The target is an ArsR family transcriptional regulator from Bacillota.

Target sequence: MDTIKSNENFKCRYFRIQKDVVKKVRARLPSDDEFASLIELFKVFTDEIKLKIIYVLFDSEVCLCELSELLTINEDEVIRQLKELERLGVVKHKHKEDMACYYLANNHIQHILVEGCIHKSHTD

Starting binder sequence: QAHLSRRQQRYKLMAIDLLERMLANTKRKLKRAIENGEPESEIRRLQAYVRQLEAKLAEVKSQ

All structures and effects here are computational, so each verdict comes from a prediction and not from an assay.

Is the R7E, R21D mutant expected to have higher affinity for the target than the starting design? No, a decrease is expected. In the binder's first helix, Arg7 forms a salt bridge with the target's Asp124, and Arg21 forms one with the target's Asp59 while resting against Phe58. Glu7 finds no lasting partner, and Asp21 puts a negative charge beside Asp59. Both mutations plausibly clash with these acidic sites. The starting sequence remains the working design.

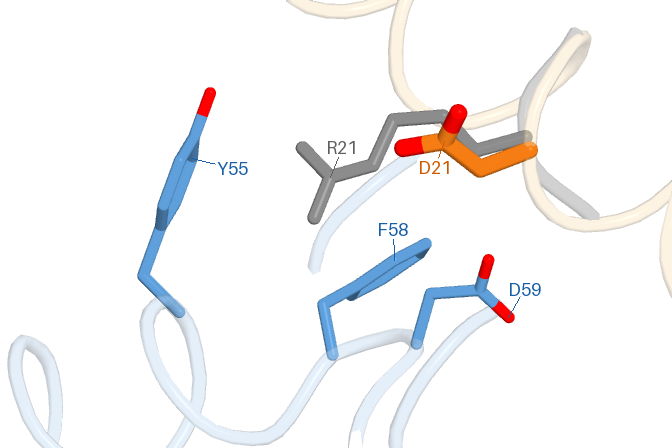
R21D near the target's Tyr55, Phe58 and Asp59, with the old side chain gray, the new one orange and target residues blue. Here and below, any dashes link polar atoms that lie close in one sampled model; the discussion ignores those that don't recur across predictions.

Suppose the L18M, R21K mutant is called a better binder than the working design. Do the predictions agree? They agree: it is modelled to bind better. Binder Met18 keeps leucine's contacts with the target's Tyr55, Phe58, Leu113 and Val114 and also reaches Cys117. Binder Lys21 still touches the target's Asp59 but gives up the salt bridge and Phe58. Flexible methionine may fill the hydrophobic patch better, though neither mutation is tested alone. Both enter the working design.

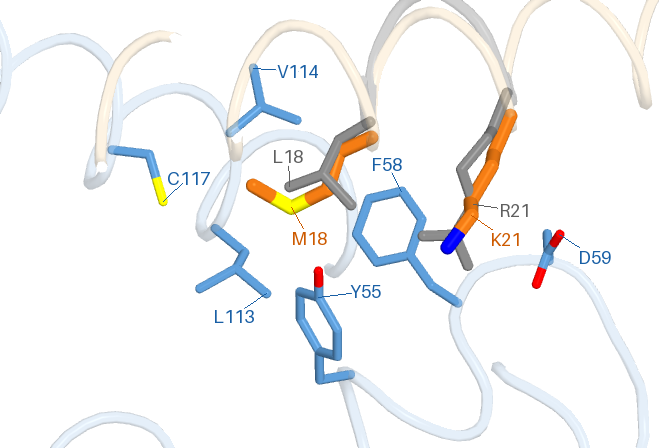
L18M and R21K with the target's Tyr55, Phe58, Asp59, Leu113, Val114 and Cys117.

Is the predicted effect of K21L with Y49V on affinity positive, negative or null? Negative. Tyr49, in the binder's second helix, lies against the target's Asn107 and His111 and hydrogen-bonds to the histidine. Valine, short and without a hydroxyl, loses all of this. Binder Leu21 still touches the target's Asp59 but offers no complementary charge. Either change could contribute, and neither is kept.

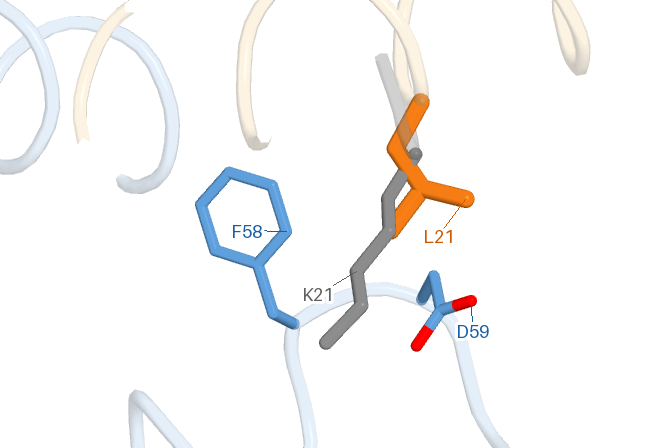
K21L beside the target's Phe58 and Asp59.

What consequence does L4R with M22I have for modelled binding? It becomes stronger. Leu4, in the binder's opening loop, has no stable contact, whereas Arg4 hydrogen-bonds to the backbone of the target's Ser121. Binder Ile22 keeps methionine's contacts with the target's Phe58 and Gln110 but releases His111, and binder Met14 settles against the target's Tyr55. The added hydrogen bond is a plausible source of the gain. The working design takes both mutations.

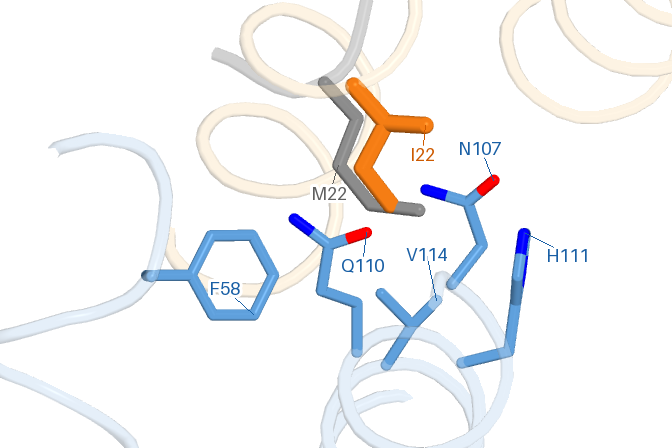
M22I among the target's Phe58, Asn107, Gln110, His111 and Val114.

Does A15G with Q63H cost anything in predicted binding? Yes, some is lost. The binder's last residue, Gln63, hydrogen-bonds to the target's His122, while His63 makes no lasting contact. Binder Ala15 grazes the target's Val114, Cys117 and Ile118, and glycine no longer reaches Ile118. Glycine may also loosen the first helix, which would fit the accompanying loss of contacts from binder Arg4, Tyr11 and Met14. The working design stands.

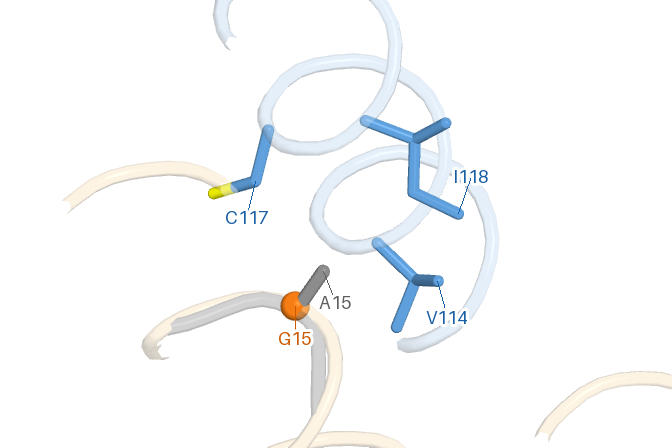
A15G facing the target's Val114, Cys117 and Ile118.

Say whether combining Y11G, K21R and I22M raises predicted binding. It doesn't; it lowers it greatly. Binder Tyr11 covers the target's Cys117, Lys120, Ser121 and Asp124, but glycine only brushes Cys117 and Ser121, and binder Arg4 and Arg7 lose their holds too. Binder Arg21 regains its salt bridge to the target's Asp59, and Met22 its contact with the target's His111. These returns do not rescue the mutant, suggesting that the missing ring matters more. All three mutations are dropped.

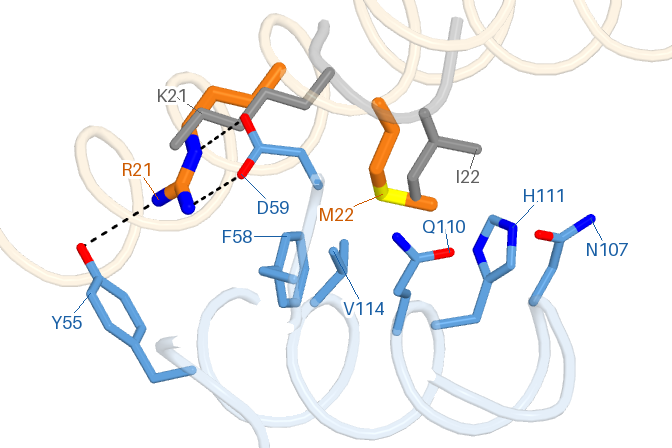
I22M and K21R near the target's Phe58, Asp59, Gln110 and His111.

Is K21Q with N25Q expected to increase affinity? No, a decrease is expected. Binder Gln21 touches the target's Phe58 as well as Asp59. At binder position 25, asparagine skims the target's Asp59, and the longer glutamine also skims Phe58, Asn107 and Gln110. The contacts alone do not explain the decline, although removing a positive charge near Asp59 might. The working design is unchanged.

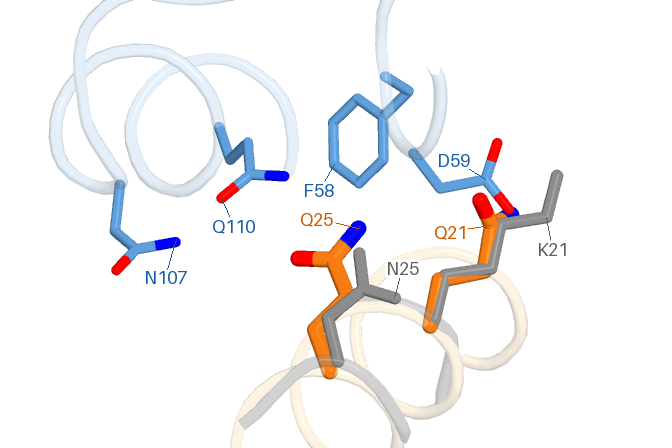
K21Q and N25Q with the target's Phe58, Asp59, Asn107 and Gln110.

Someone claims that the R4P, L53F mutant binds better than the working design. Agree or disagree? Disagree; it is predicted to bind far worse. Proline cannot donate the hydrogen bond that binder Arg4 makes to the target's Ser121 backbone. In the second helix, Phe53 presses on the target's His111, which leucine only grazes, but binder Tyr49 loses both its hydrogen bond to His111 and its contact with the target's Asn107. The new ring may crowd the tyrosine. Neither mutation carries forward.

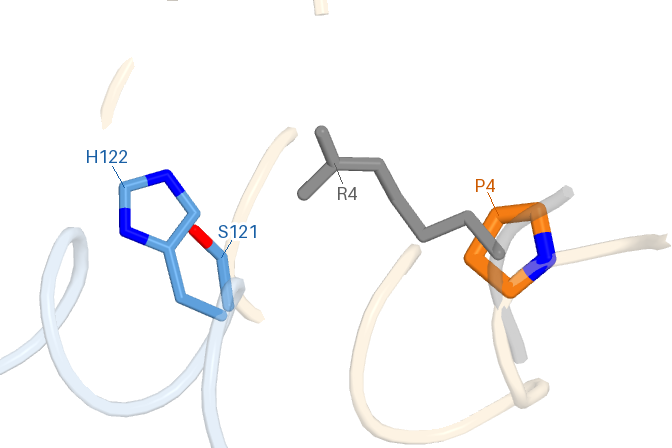
R4P near the target's Ser121 and His122.

Is the computed effect of Q8N, K12L and M18F together positive, negative or null? Negative. Binder Asn8 keeps the target's Ser121 but loses Asp124, while Leu12 sits more firmly on Ser121 than lysine does. Binder Phe18 touches the target's Tyr55 but loses Leu113, perhaps because a rigid ring fits less readily than methionine. Binder Arg4 also loses its hydrogen bond, and Arg7 its salt bridge. No single cause can be picked out, and the mutant is set aside.

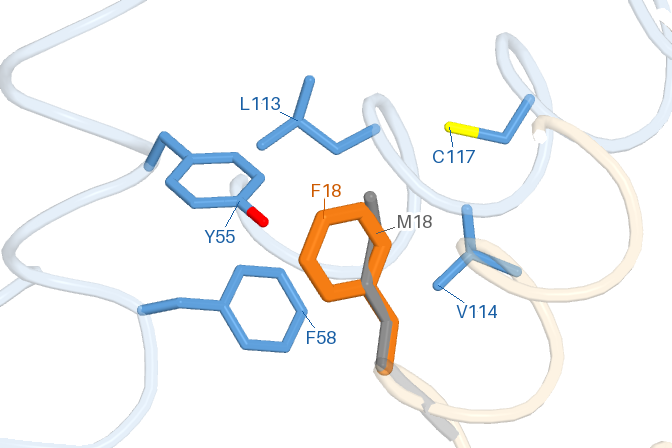
M18F among the target's Tyr55, Phe58, Leu113, Val114 and Cys117.

What consequence do A2P, Q8A and Y11F have for predicted binding? It becomes stronger. Binder position 2 stays clear of the target, and Ala8 keeps glutamine's contacts with the target's Ser121 and Asp124. Binder Phe11 retains the target's Cys117, Lys120 and Ser121 but, lacking tyrosine's hydroxyl, loses Asp124. Binder Met14 leaves the target's Tyr55, while Ser5 gains a hydrogen bond to the Asp124 backbone. Smaller side chains may let these chain ends settle together. All three mutations join the working design.

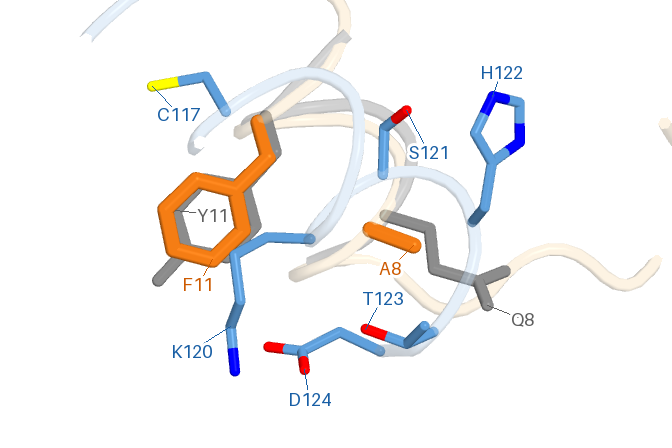
Y11F and Q8A beside the target's Cys117, Lys120, Ser121 and Asp124.

Does M18I with K21E cost anything in modelled binding? Yes, a great deal is lost. Compared with methionine, binder Ile18 gives up the target's Tyr55 and Cys117 and picks up Gln110. Binder Glu21 still touches the target's Phe58 and Asp59, but brings an acid to an acidic site. Binder Ile22 trades the target's Phe58 for His111, and the Arg4 and Ser5 hydrogen bonds disappear. Shape and charge may both contribute, and neither mutation is retained.

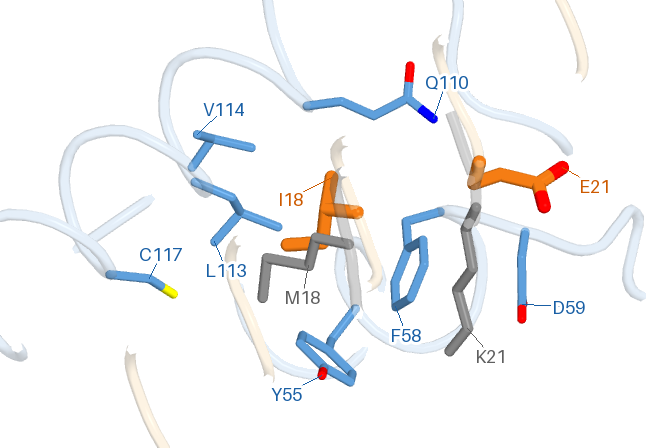
M18I and K21E near the target's Tyr55, Phe58, Asp59, Gln110 and Cys117.

Say whether R4G with A8V raises predicted binding. It doesn't; it lowers it. Binder Gly4 loses arginine's hydrogen bond to the target's Ser121 backbone. Binder Val8 touches Ser121 but, unlike alanine, misses the target's Asp124, and binder Ser5 loses its bond there as well. A more flexible loop and a branched side chain may both unsettle this end of the interface. The working design stays.

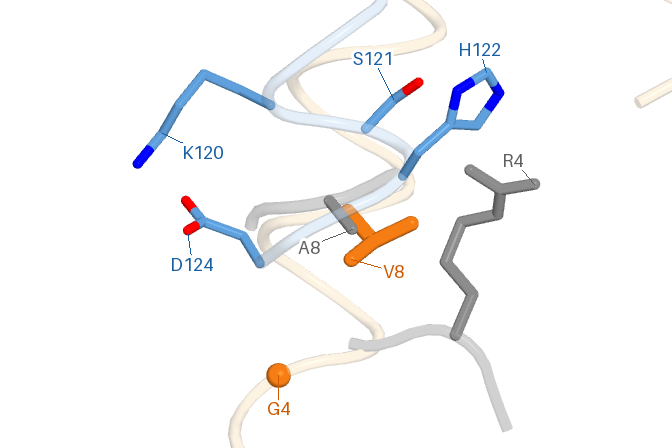
A8V and R4G with the target's Lys120, Ser121, His122 and Asp124.

Is M18K with V60T expected to increase affinity? No, a large decrease is expected. Binder Lys18 keeps the target's Tyr55 and Phe58 but loses Leu113, Val114 and Cys117, and the binder's Ser5 hydrogen bond goes too. Thr60, in the binder's second helix, touches the target's Ile118 just as valine does. Both mutations bring polarity to hydrophobic surfaces, with the charge at position 18 the likelier problem. Both are discarded.

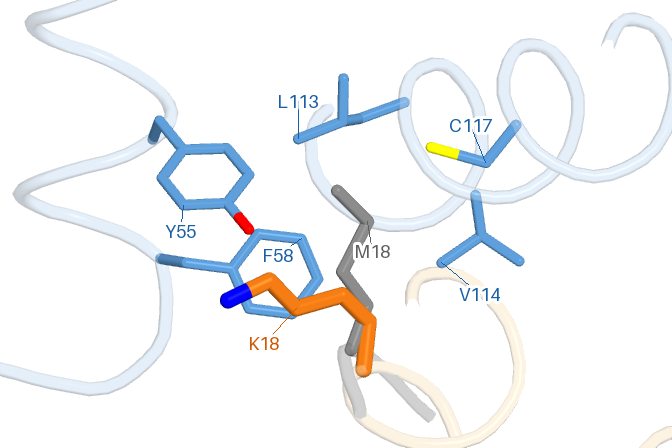
M18K facing the target's Tyr55, Phe58, Leu113, Val114 and Cys117.

The L53F, Q63T mutant is said to be a better binder than the working design. Agree or disagree? Disagree; it is predicted to bind worse. Binder Thr63 only brushes the target's His122, apparently too short to make glutamine's hydrogen bond. Binder Phe53 again leans on the target's His111, and binder Tyr49 again loses the target's Asn107, although its hydrogen bond survives this time. The repetition suggests that extra bulk disturbs the tyrosine. The mutant is not adopted.

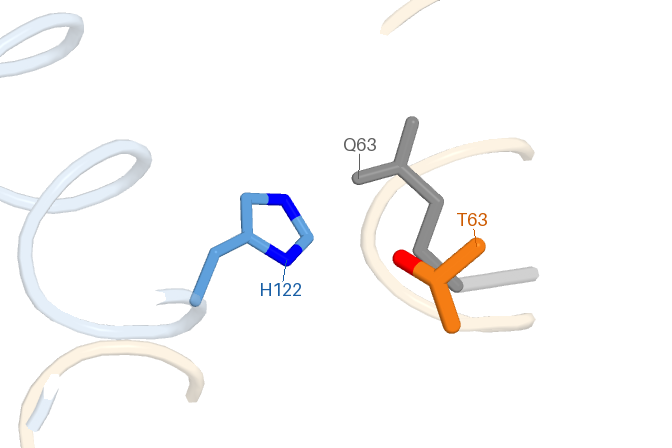
Q63T beside the target's His122.

Is the modelled effect of F11T with K12G positive, negative or null? Strongly negative. Binder Thr11 touches the same target residues as phenylalanine, Cys117, Lys120 and Ser121, and Gly12 grazes Ser121 as lysine does. Binder Asp17 even gains a hydrogen bond to the target's Tyr55. The contacts therefore leave the drop unexplained, but threonine buries less surface than a ring, and both new residues are poorer helix formers. The working design holds.

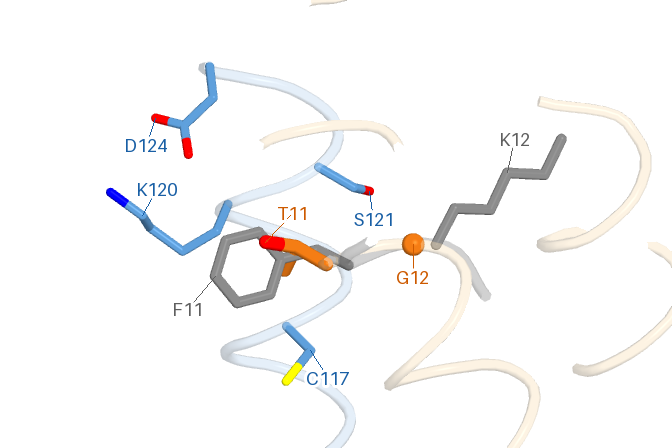
F11T and K12G near the target's Cys117, Lys120, Ser121 and Asp124.

What consequence does R7Q with K21E have for predicted binding? It becomes much weaker. Binder Arg7 rests against the target's Asp124, whereas Gln7 has no steady partner. Binder Glu21 loses the target's Phe58 and places its negative charge close to Asp59. As in the first mutant, both acidic sites lose a positive neighbor, which probably hurts even though neither has a salt bridge in the working design. Neither mutation is kept.

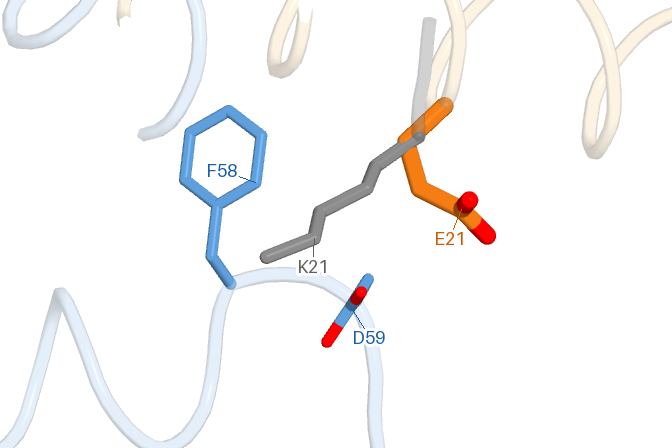
K21E beside the target's Phe58 and Asp59.

Do A8R, F11G and M18L together cost anything in computed binding? Yes, much is lost. The model cannot place this binder with confidence, so its new contacts are unknown. The mutations put bulk where binder Ala8 meets the target's Ser121 and Asp124, remove the ring at position 11, and restore leucine at 18. Glycine at 11 is a reasonable suspect, since it also appears in an earlier steep decline. The mutant is dropped.

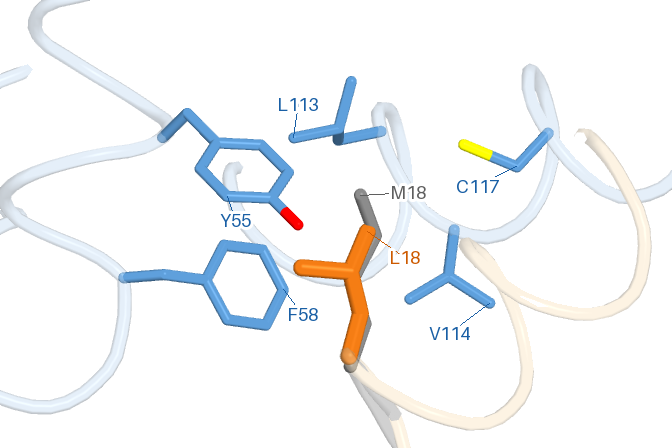
M18L with the target's Tyr55, Phe58, Leu113, Val114 and Cys117.

The best design overall carries A2P, L4R, Q8A, Y11F, L18M, R21K and M22I. It has a confidently modelled interface and is predicted to bind far better than the starting design.

Final binder sequence: QPHRSRRAQRFKLMAIDMLEKILANTKRKLKRAIENGEPESEIRRLQAYVRQLEAKLAEVKSQ

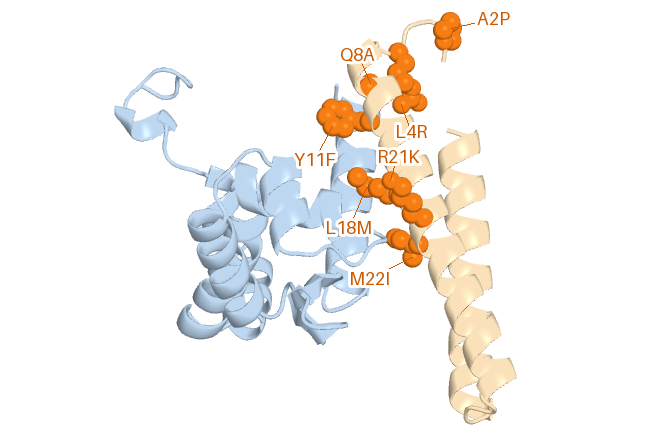
The whole final complex, with the target pale blue, the binder pale orange and side chains that differ from the start as orange spheres.

The predictions favor a binder with a hydrophobic center and polar anchors around it, though every preference is inferred from mutations made in groups. The center calls for flexible methionine at binder position 18, spanning the target's Tyr55, Phe58, Leu113, Val114 and Cys117, and an aromatic ring at 11 over the target's Cys117, Lys120 and Ser121. Binder Met14, Leu19, Ile22 and Val60 extend the nonpolar packing.

At the edges, the predictions favor positive side chains at binder positions 7 and 21, near the target's Asp124 and Asp59, and a small alanine at 8. They also favor hydrogen bonds from binder Arg4 and Ser5 to the target's backbone, from Tyr49 to the target's His111 and from Gln63 to the target's His122. Binder Lys56, never varied, adds a salt bridge to the target's Glu115. They disfavor acids at binder positions 7 and 21, charged, beta-branched or aromatic residues at 18, glycine in the first helix, a ring at 53, and replacements that remove the hydrogen bonds at 4, 49 or 63.